The target was the Transfer Agent protein from Hyphomicrobiales.

Target sequence: MANKYRGEIDAKFDGRTYTLCLTLGALAELESAFEVDNLLDLTERFRQGSFRADDMIRILGAGLRGGGHCLSNDDVAEIRADGGITGIATCVSELLNATFASDEVIIPPQNAPESAPINQ

Starting nanobody (VHH), numbered sequentially along the chain: QVQLQESGGGLVQAGGSLRLSCAASAAVSSFVMYGWYRQAPGKERAAAAAARRDGSTTAADSVKGRFTISRDNAKNTVYLQMNSLKPEDTAVYYCAALVGRNGLRVYWGQGTQVTVSS

Predicted structure:
């Protein structure tokens, strides 16, 4: 059963329920696969509809492996989700939200380092 | 660029303990996630233990109950306490962190060798 406080989600593929999680290793896979320096760019590309089917397979694959399942991206490409490509896109959206939503991303203040005012 | 530097590896006999340290050049309190990965000879790098900012932790089944991840915000250091070590724990151990600083990125250390003799 998925623990949302760990950034996990459950998804049903081919009649089976899988736990997905974008762990550190999964995120490193995605940084390399999408050639991004800022993982928040992935969520923006998704919102803009810039993802192809292969991009969604990469995210699902990374999430499935992060959830402990030994599935290659080729295995993931053969998965049948309820709702077809729309069901896959919904799963990707849920995974990204669980990973990057409000309790996930707290960007530290980008202070002037040692020059911050003492009385401020 | 965040730098992570592991230390504390070495040779230890089976049943022994080691504590790995990962010194960070940025505040570890700002890490969204942090963890330890390991790569045994001839194998791919795999998760050993990880934690999220909210305090939740995970560990691989093979190390559950033996390895504990922690951090010390004052020392900017992440730790891995490894107890009841087995020869199968022999690997290079890598510190990793998800850091949000002008973007959200994963950073890796260079690794430290742990060798467990029987």
């Amino acid at each position: 059963m998925a623990n949302k406080y760990r950034g996990e989600i459950d998804a049903k593929f081919d009649g089976r329920t899988y736990t997905l999680c974008l762990t550190l290793g999964a995120l490193a896979e995605l940084e390399s696969a999408f050639e991004v320096d800022n993982l928040l760019d992935l969520t923006e590309r998704f919102r803009q509809g810039s993802f192809r089917a292969d991009d969604m397979i990469r995210i699902l694959g990374a999430g499935l492996r992060g959830g402990g399942h030994c599935l290659s991206n080729d295995d993931v490409a053969e998965i049948r989700a309820d709702g077809g490509i729309t069901g896959i896109a919904t799963c990707v959206s849920e995974l990204l939200n669980a990973t990057f939503a409000s309790d996930e991303v707290i960007i530290p203040p980008q202070n002037a380092p040692e020059s911050a005012p003492i009385n401020q | 660029q965040v730098q992570l530097q592991e230390s504390g590896g070495g040779l230890v006999q089976a049943g022994g303990s080691l504590r790995l340290s990962c010194a960070a050049s940025a505040a570890v309190s700002s890490f969204v996630m942090y963890g330890w990965y390991r790569q045994a000879p001839g194998k791919e790098r795999a998760a050993a233990a990880a934690a999220r900012r909210d305090g939740s932790t995970t560990a691989a089944d093979s190390v559950k109950g033996r390895f504990t991840i922690s951090r010390d915000n004052a020392k900017n250091t992440v730790y891995l306490q490894m107890n009841s070590l087995k020869p199968e724990d022999t690997a290079v151990y890598y510190c990793a962190a998800l850091v949000g600083r002008n973007g959200l990125r994963v950073y890796w250390g260079q690794g430290t060798q742990v060798t467990v003799s029987s």

Every structure and binding outcome described here was computed, and none was measured in an experiment.

## Candidate 1: L104I and V106P

In terms of binding the target, the CDR3 mutations L104I and V106P were predicted to make the binder far inferior to its parent, the best design so far and at this point the starting nanobody.

In the parent, binder L104 packed against target L39, L40 and F100, while its backbone hydrogen-bonded to N38 and the backbone of L39. Binder V106 lay against target L24, L27, A28 and E31, with a backbone hydrogen bond to E31. The candidate could not be placed reliably on the target. Isoleucine branches closer to the backbone than leucine, and proline has no amide hydrogen to donate, so either mutation could have disturbed this mix of packing and hydrogen bonding. Neither was kept.

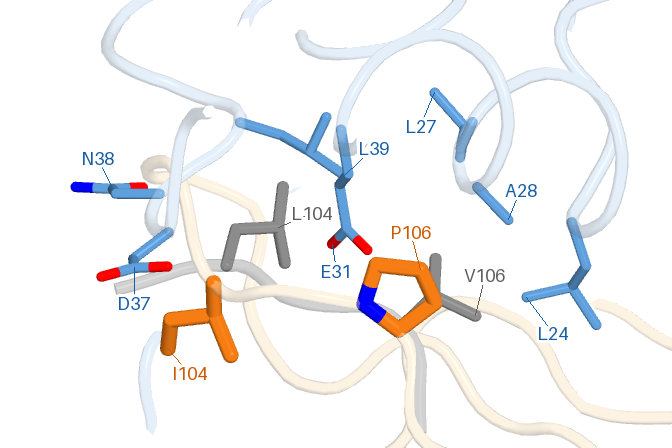
L104I and V106P overlaid on the parent's pose near target L24, L27, E31, N38 and L39, with old side chains in gray, new ones in orange and target residues in blue. Only one of the repeated predictions is pictured each time, with dashes for its possible hydrogen bonds; the description keeps to bonds found in a majority of the models.

## Candidate 2: A97T

Following A97T in CDR3, the binder was expected to bind the target less tightly. The original alanine only grazed target L24, and with threonine the binding mode became uncertain. So faint a contact did not explain the loss, although a larger, polar side chain may have fitted poorly at the base of the loop. The parent was retained.

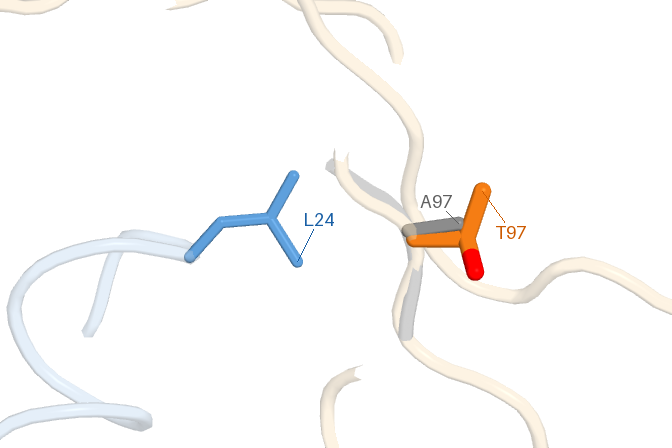
A97T in the binder, shown with target L24.

## Candidate 3: R53S

R53S in CDR2 had essentially no predicted effect on binding. Neither arginine nor serine made a consistent contact with the target. Giving up a long, positively charged side chain at no apparent cost suggested that this position contributed little to the interface. With nothing gained, R53 stayed.

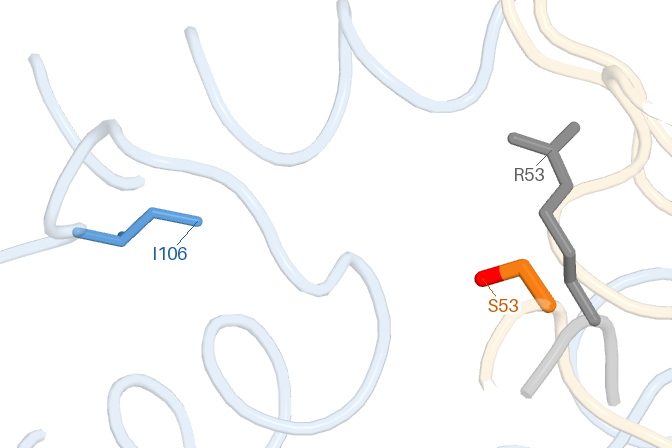
R53S in the binder, shown with target I106.

## Candidate 4: R105Y

R105Y in CDR3 was predicted to leave the binder much poorer than the parent at binding the target. Binder R105 had packed against target D37, whereas the tyrosine candidate had no dependable bound structure. A flexible, positive side chain is a natural neighbor for an aspartate, and a rigid, neutral ring may have suited that acidic spot less well. The mutation was dropped.

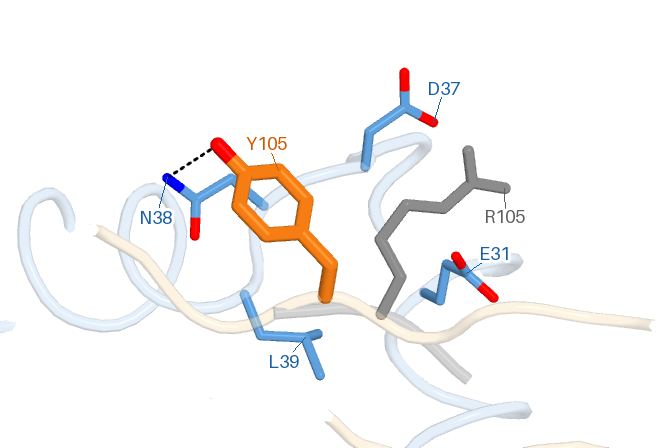
R105Y in the binder, shown with target E31, D37, N38 and L39.

## Candidate 5: G35N and R105Q

With G35N in CDR1 and R105Q in CDR3, the binder was expected to hold the target far less tightly. Binder G35 had been at the very edge of contact with target L24, and R105 had rested on target D37. No convincing complex emerged for the pair.

Glutamine, like tyrosine before it, removed the positive charge beside D37, while asparagine added polar bulk near a hydrophobic leucine. Either could have been responsible, and both were discarded.

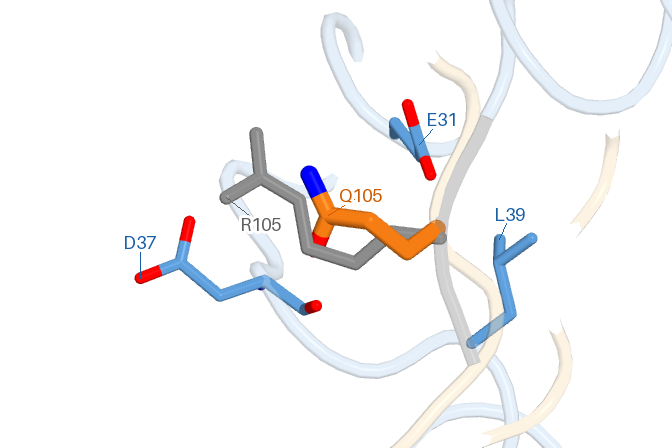
R105Q overlaid on the parent's pose, with target E31, D37 and L39.

## Candidate 6: T58I and V106P

The combination of T58I in CDR2 and V106P in CDR3 was computed to be strongly unfavorable for binding. In the parent, binder T58 packed against target R6, and V106 sat on the helical patch running from target L24 to E31. The candidate's position on the target was unresolved.

Both candidates containing V106P had now fared badly, which cast suspicion on the proline and its inability to donate a hydrogen bond to E31. It had not been tested alone, however, and the effect of T58I remained unknown. The parent was unchanged.

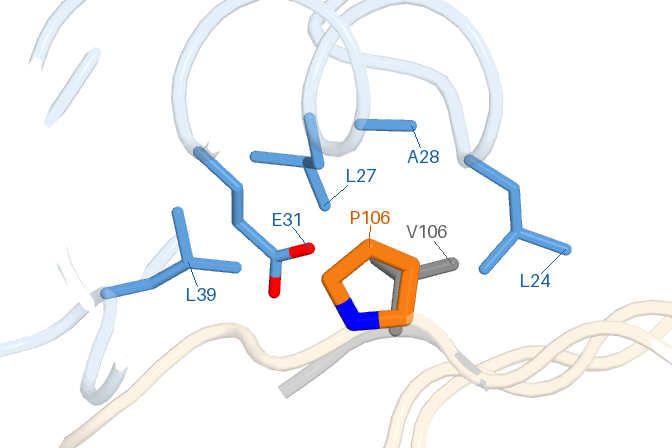
V106P overlaid on the parent's pose, with target L24, L27, A28, E31 and L39.

## Candidate 7: Y34L

For binding the target, Y34L in CDR1 was predicted to make the binder far inferior to the parent. The tyrosine had only brushed target L24, yet the leucine version yielded no trustworthy complex. Direct contacts did not account for this. The aromatic ring may instead have supported the nanobody's own structure, including neighboring M33, which packed on the target. Y34 was kept.

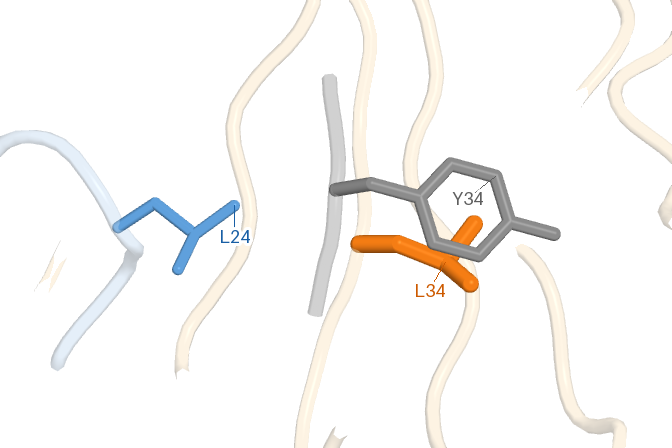
Y34L in the binder, shown with target L24.

## Candidate 8: G100N

Following G100N in CDR3, the binder was expected to bind the target much more tightly. The glycine had made only glancing contact with target I107, and the asparagine was similarly marginal against target L40 and V105. Elsewhere, binder V32 and L104 both gained packing against target V105.

The asparagine's own contacts seemed too light to explain so large a gain. Glycine is unusually flexible, so replacing it may have steadied CDR3 in a shape that fitted the target better. This candidate became the parent.

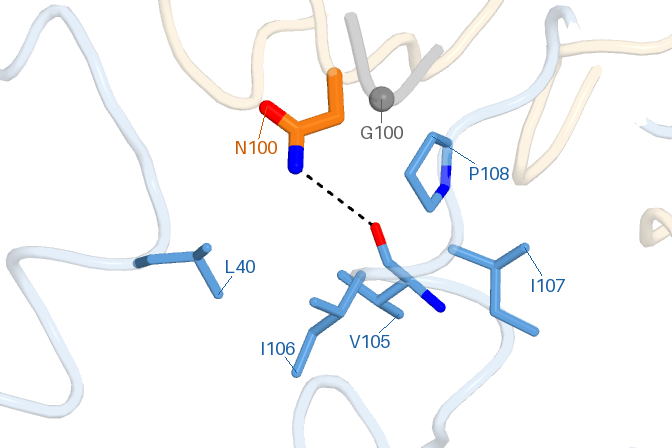
G100N in the binder, shown with target L40, V105, I106, I107 and P108.

## Candidate 9: M33Y

M33Y in CDR1 was unfavorable for predicted binding relative to the new parent. Binder M33 packed against target L24 and L27. Tyrosine still reached L24, but touched T23 in place of L27.

Methionine is slender and can bend to fit between hydrophobic side chains. The flat, rigid ring apparently could not follow the same path, and its contact with a more polar threonine did not seem to make up for the lost leucine. M33 remained.

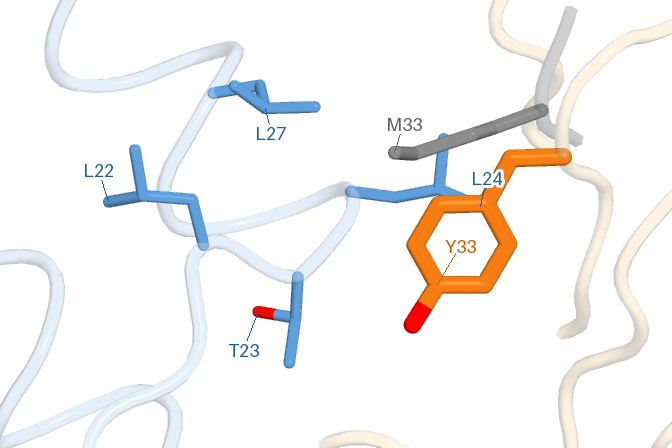
M33Y in the binder, shown with target L22, T23, L24 and L27.

## Candidate 10: V106A

In its modelled binding, the candidate carrying V106A in CDR3 fell far below the parent. Valine had covered target L24, L27, A28 and E31, and with alanine no reliable binding mode was found.

Alanine can still donate a backbone hydrogen bond, but it lacks valine's branching methyl groups. This single mutation therefore suggested that the side chain's fit against the target helix mattered in its own right. It was not carried forward.

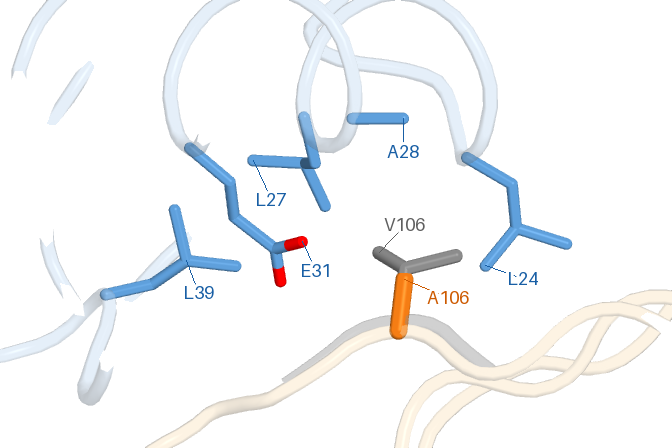
V106A overlaid on the parent's pose, with target L24, L27, A28, E31 and L39.

## Candidate 11: M33W

After M33W in CDR1, the binder was predicted to bind far less tightly. Where methionine had nestled against target L24 and L27, tryptophan left the binder without a well-defined placement. The larger ring did more harm than tyrosine had, consistent with a site that accepted a flexible hydrophobic chain but had little room for aromatic bulk. The parent again kept its methionine.

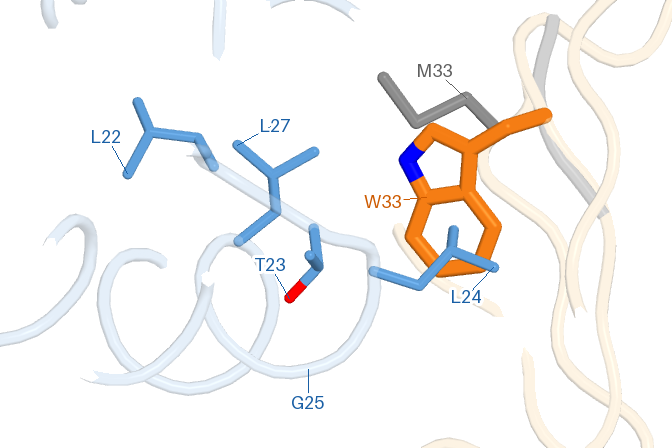
M33W overlaid on the parent's pose, with target L22, T23, L24, G25 and L27.

## Candidate 12: V106I

The computed effect of V106I in CDR3 on binding was unfavorable. Isoleucine preserved valine's packing against target L24, L27, A28 and E31 and extended it to L39, but the backbone hydrogen bond to E31 disappeared. Binder L98 also lost its packing on target L27, and binder L104 lost target V105.

Other changes looked helpful. Binder R52, S56 and R105 gained hydrogen bonds to the target backbone at T99, Y5 and D37, respectively, and binder D54 was no longer close to the like-charged target E104. These evidently did not compensate. With alanine seemingly too small and isoleucine perhaps large enough to shift the binder, valine appeared to be the best fit and was retained.

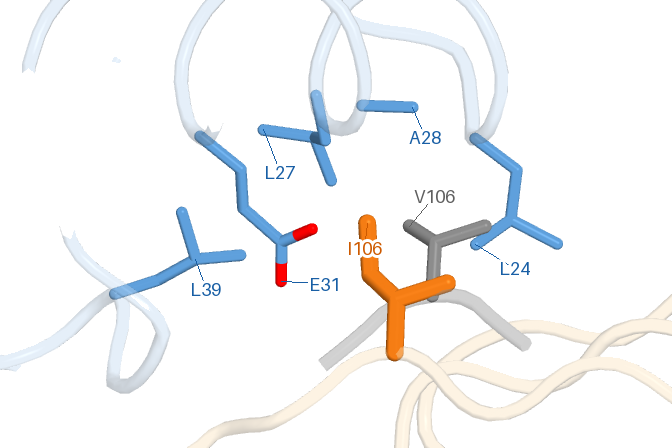
V106I in the binder, shown with target L24, L27, A28, E31 and L39.

## Candidate 13: G35W and D54H

G35W in CDR1 together with D54H in CDR2 was predicted to make the binder far inferior to the parent. Binder G35 had scarcely met target L24, while D54 sat near target E104, another negative charge. The candidate gave no credible bound arrangement.

Histidine should have eased that repulsion, so a plausible culprit was tryptophan, the largest side chain, placed where there had been none. The pairing did not separate the two effects, and neither mutation was adopted.

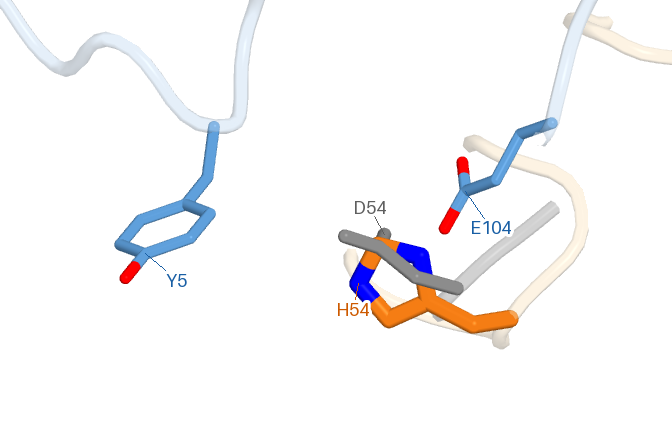
D54H overlaid on the parent's pose, with target Y5 and E104.

## Candidate 14: A96R

With A96R at the base of CDR3, the binder was expected to bind much less tightly. Alanine had lightly touched target L24, and the arginine candidate could not be positioned with any certainty. A long, charged side chain was probably hard to accommodate beside this hydrophobic residue, where it could crowd the interface and lose access to water. The mutation was rejected.

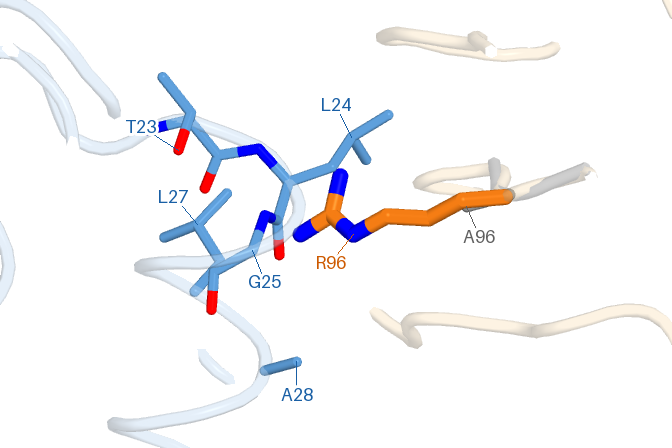
A96R overlaid on the parent's pose, with target T23, L24, G25, L27 and A28.

## Candidate 15: D54N and A96V

D54N in CDR2 and A96V in CDR3 were together predicted to be favorable for binding. Asparagine removed the negative charge near target E104 and packed against target Y5, forming hydrogen bonds that involved both its own backbone and that of Y5. Nearby, binder S56 also gained packing on Y5 and a hydrogen bond to its backbone. At position 96, valine turned alanine's faint touch on target L24 into real packing, offering modest nonpolar bulk where arginine had brought length and charge.

In exchange, binder V32 and L104 lost contact with target V105, and binder V106 no longer packed on target L24. Both mutations made chemical sense, but neither could be credited alone. The pair joined G100N in the new parent.

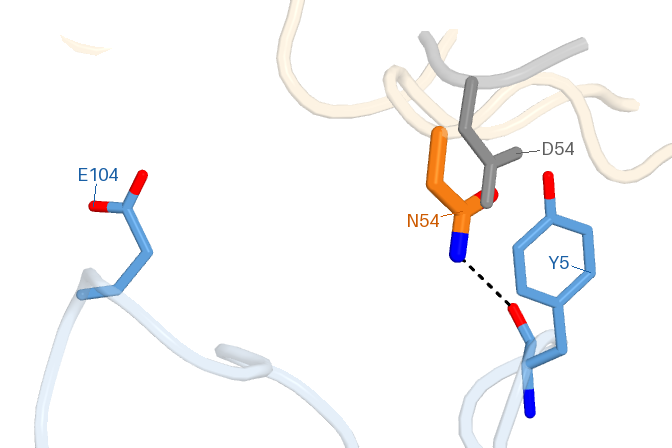
D54N in the binder, shown with target Y5 and E104.

## Candidate 16: G35R

As a binder of the target, the candidate with G35R in CDR1 was predicted to be far inferior to the parent. Glycine had made only a fleeting contact with target L24, and with arginine no clear complex was obtained.

Unlike the asparagine and tryptophan substitutions here, this one came alone. All three were consistent with a tight space beside L24, where glycine's value lay in taking up so little room. G35 stayed.

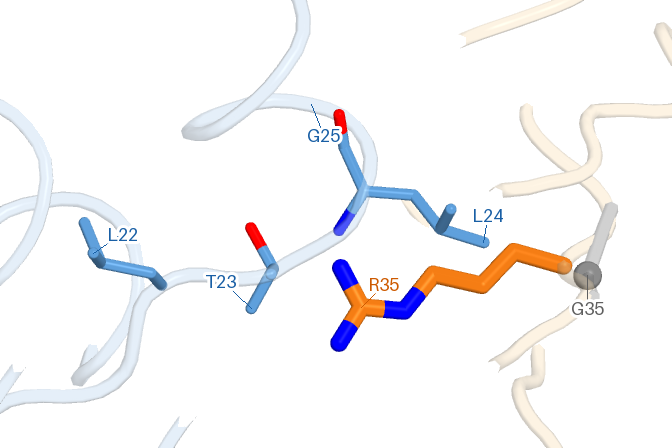
G35R overlaid on the parent's pose, with target L22, T23, L24 and G25.

## Candidate 17: R53L

Following R53L in CDR2, the binder was expected to bind about as tightly as the parent. Arginine had only skimmed target E104, whereas leucine packed against it. A nonpolar contact with a charged, probably exposed side chain presumably added little. As with serine earlier, the position appeared tolerant, and the parent was kept.

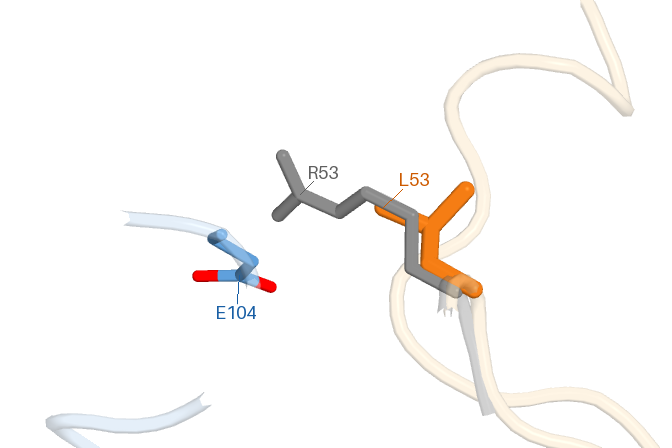
R53L in the binder, shown with target E104.

## The final design and what the target favored

The best design was candidate 15, carrying D54N, A96V and G100N. It was predicted to bind far better than the starting nanobody, with a confidently modelled interface.

Final sequence: QVQLQESGGGLVQAGGSLRLSCAASAAVSSFVMYGWYRQAPGKERAAAAAARRNGSTTAADSVKGRFTISRDNAKNTVYLQMNSLKPEDTAVYYCVALVNRNGLRVYWGQGTQVTVSS

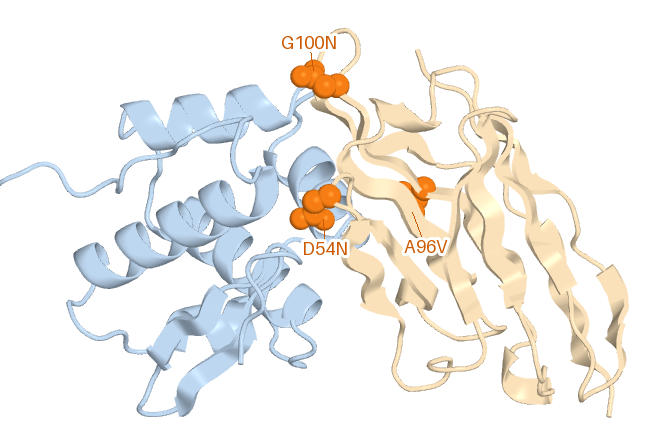
The whole final complex, with the target in pale blue, the binder in pale orange and the side chains at D54N, A96V and G100N as orange spheres.

The predictions favored closely fitted, mostly nonpolar side chains against the target's helical patch. Binder M33, V96, L98 and V106 covered target L24 and L27 between them, while framework residues Y37 and W108 met target G25 and A28. Flexible methionine was preferred at 33, valine at 106 and glycine at 35.

Further along CDR3, the predictions supported keeping binder L104 against target L39, L40 and F100, R105 beside target D37, and the backbone hydrogen bonds to target E31, N38 and L39. Asparagine in place of glycine at 100 brought a large predicted gain despite little direct contact. In CDR2, the favored design placed neutral, polar N54 and S56 against target Y5, with R52 and T58 on target R6, while position 53 accepted varied chemistry.

The predictions argued against aromatic rings at binder position 33, bulk or charge at 35, arginine at 96, tyrosine at 105, and either shrinking or enlarging V106. They also favored leaving Y34 and A97 alone, though both scarcely touched the target. Proline at 106 and an acidic residue near target E104 looked best avoided too, although the evidence for each came only from paired mutations.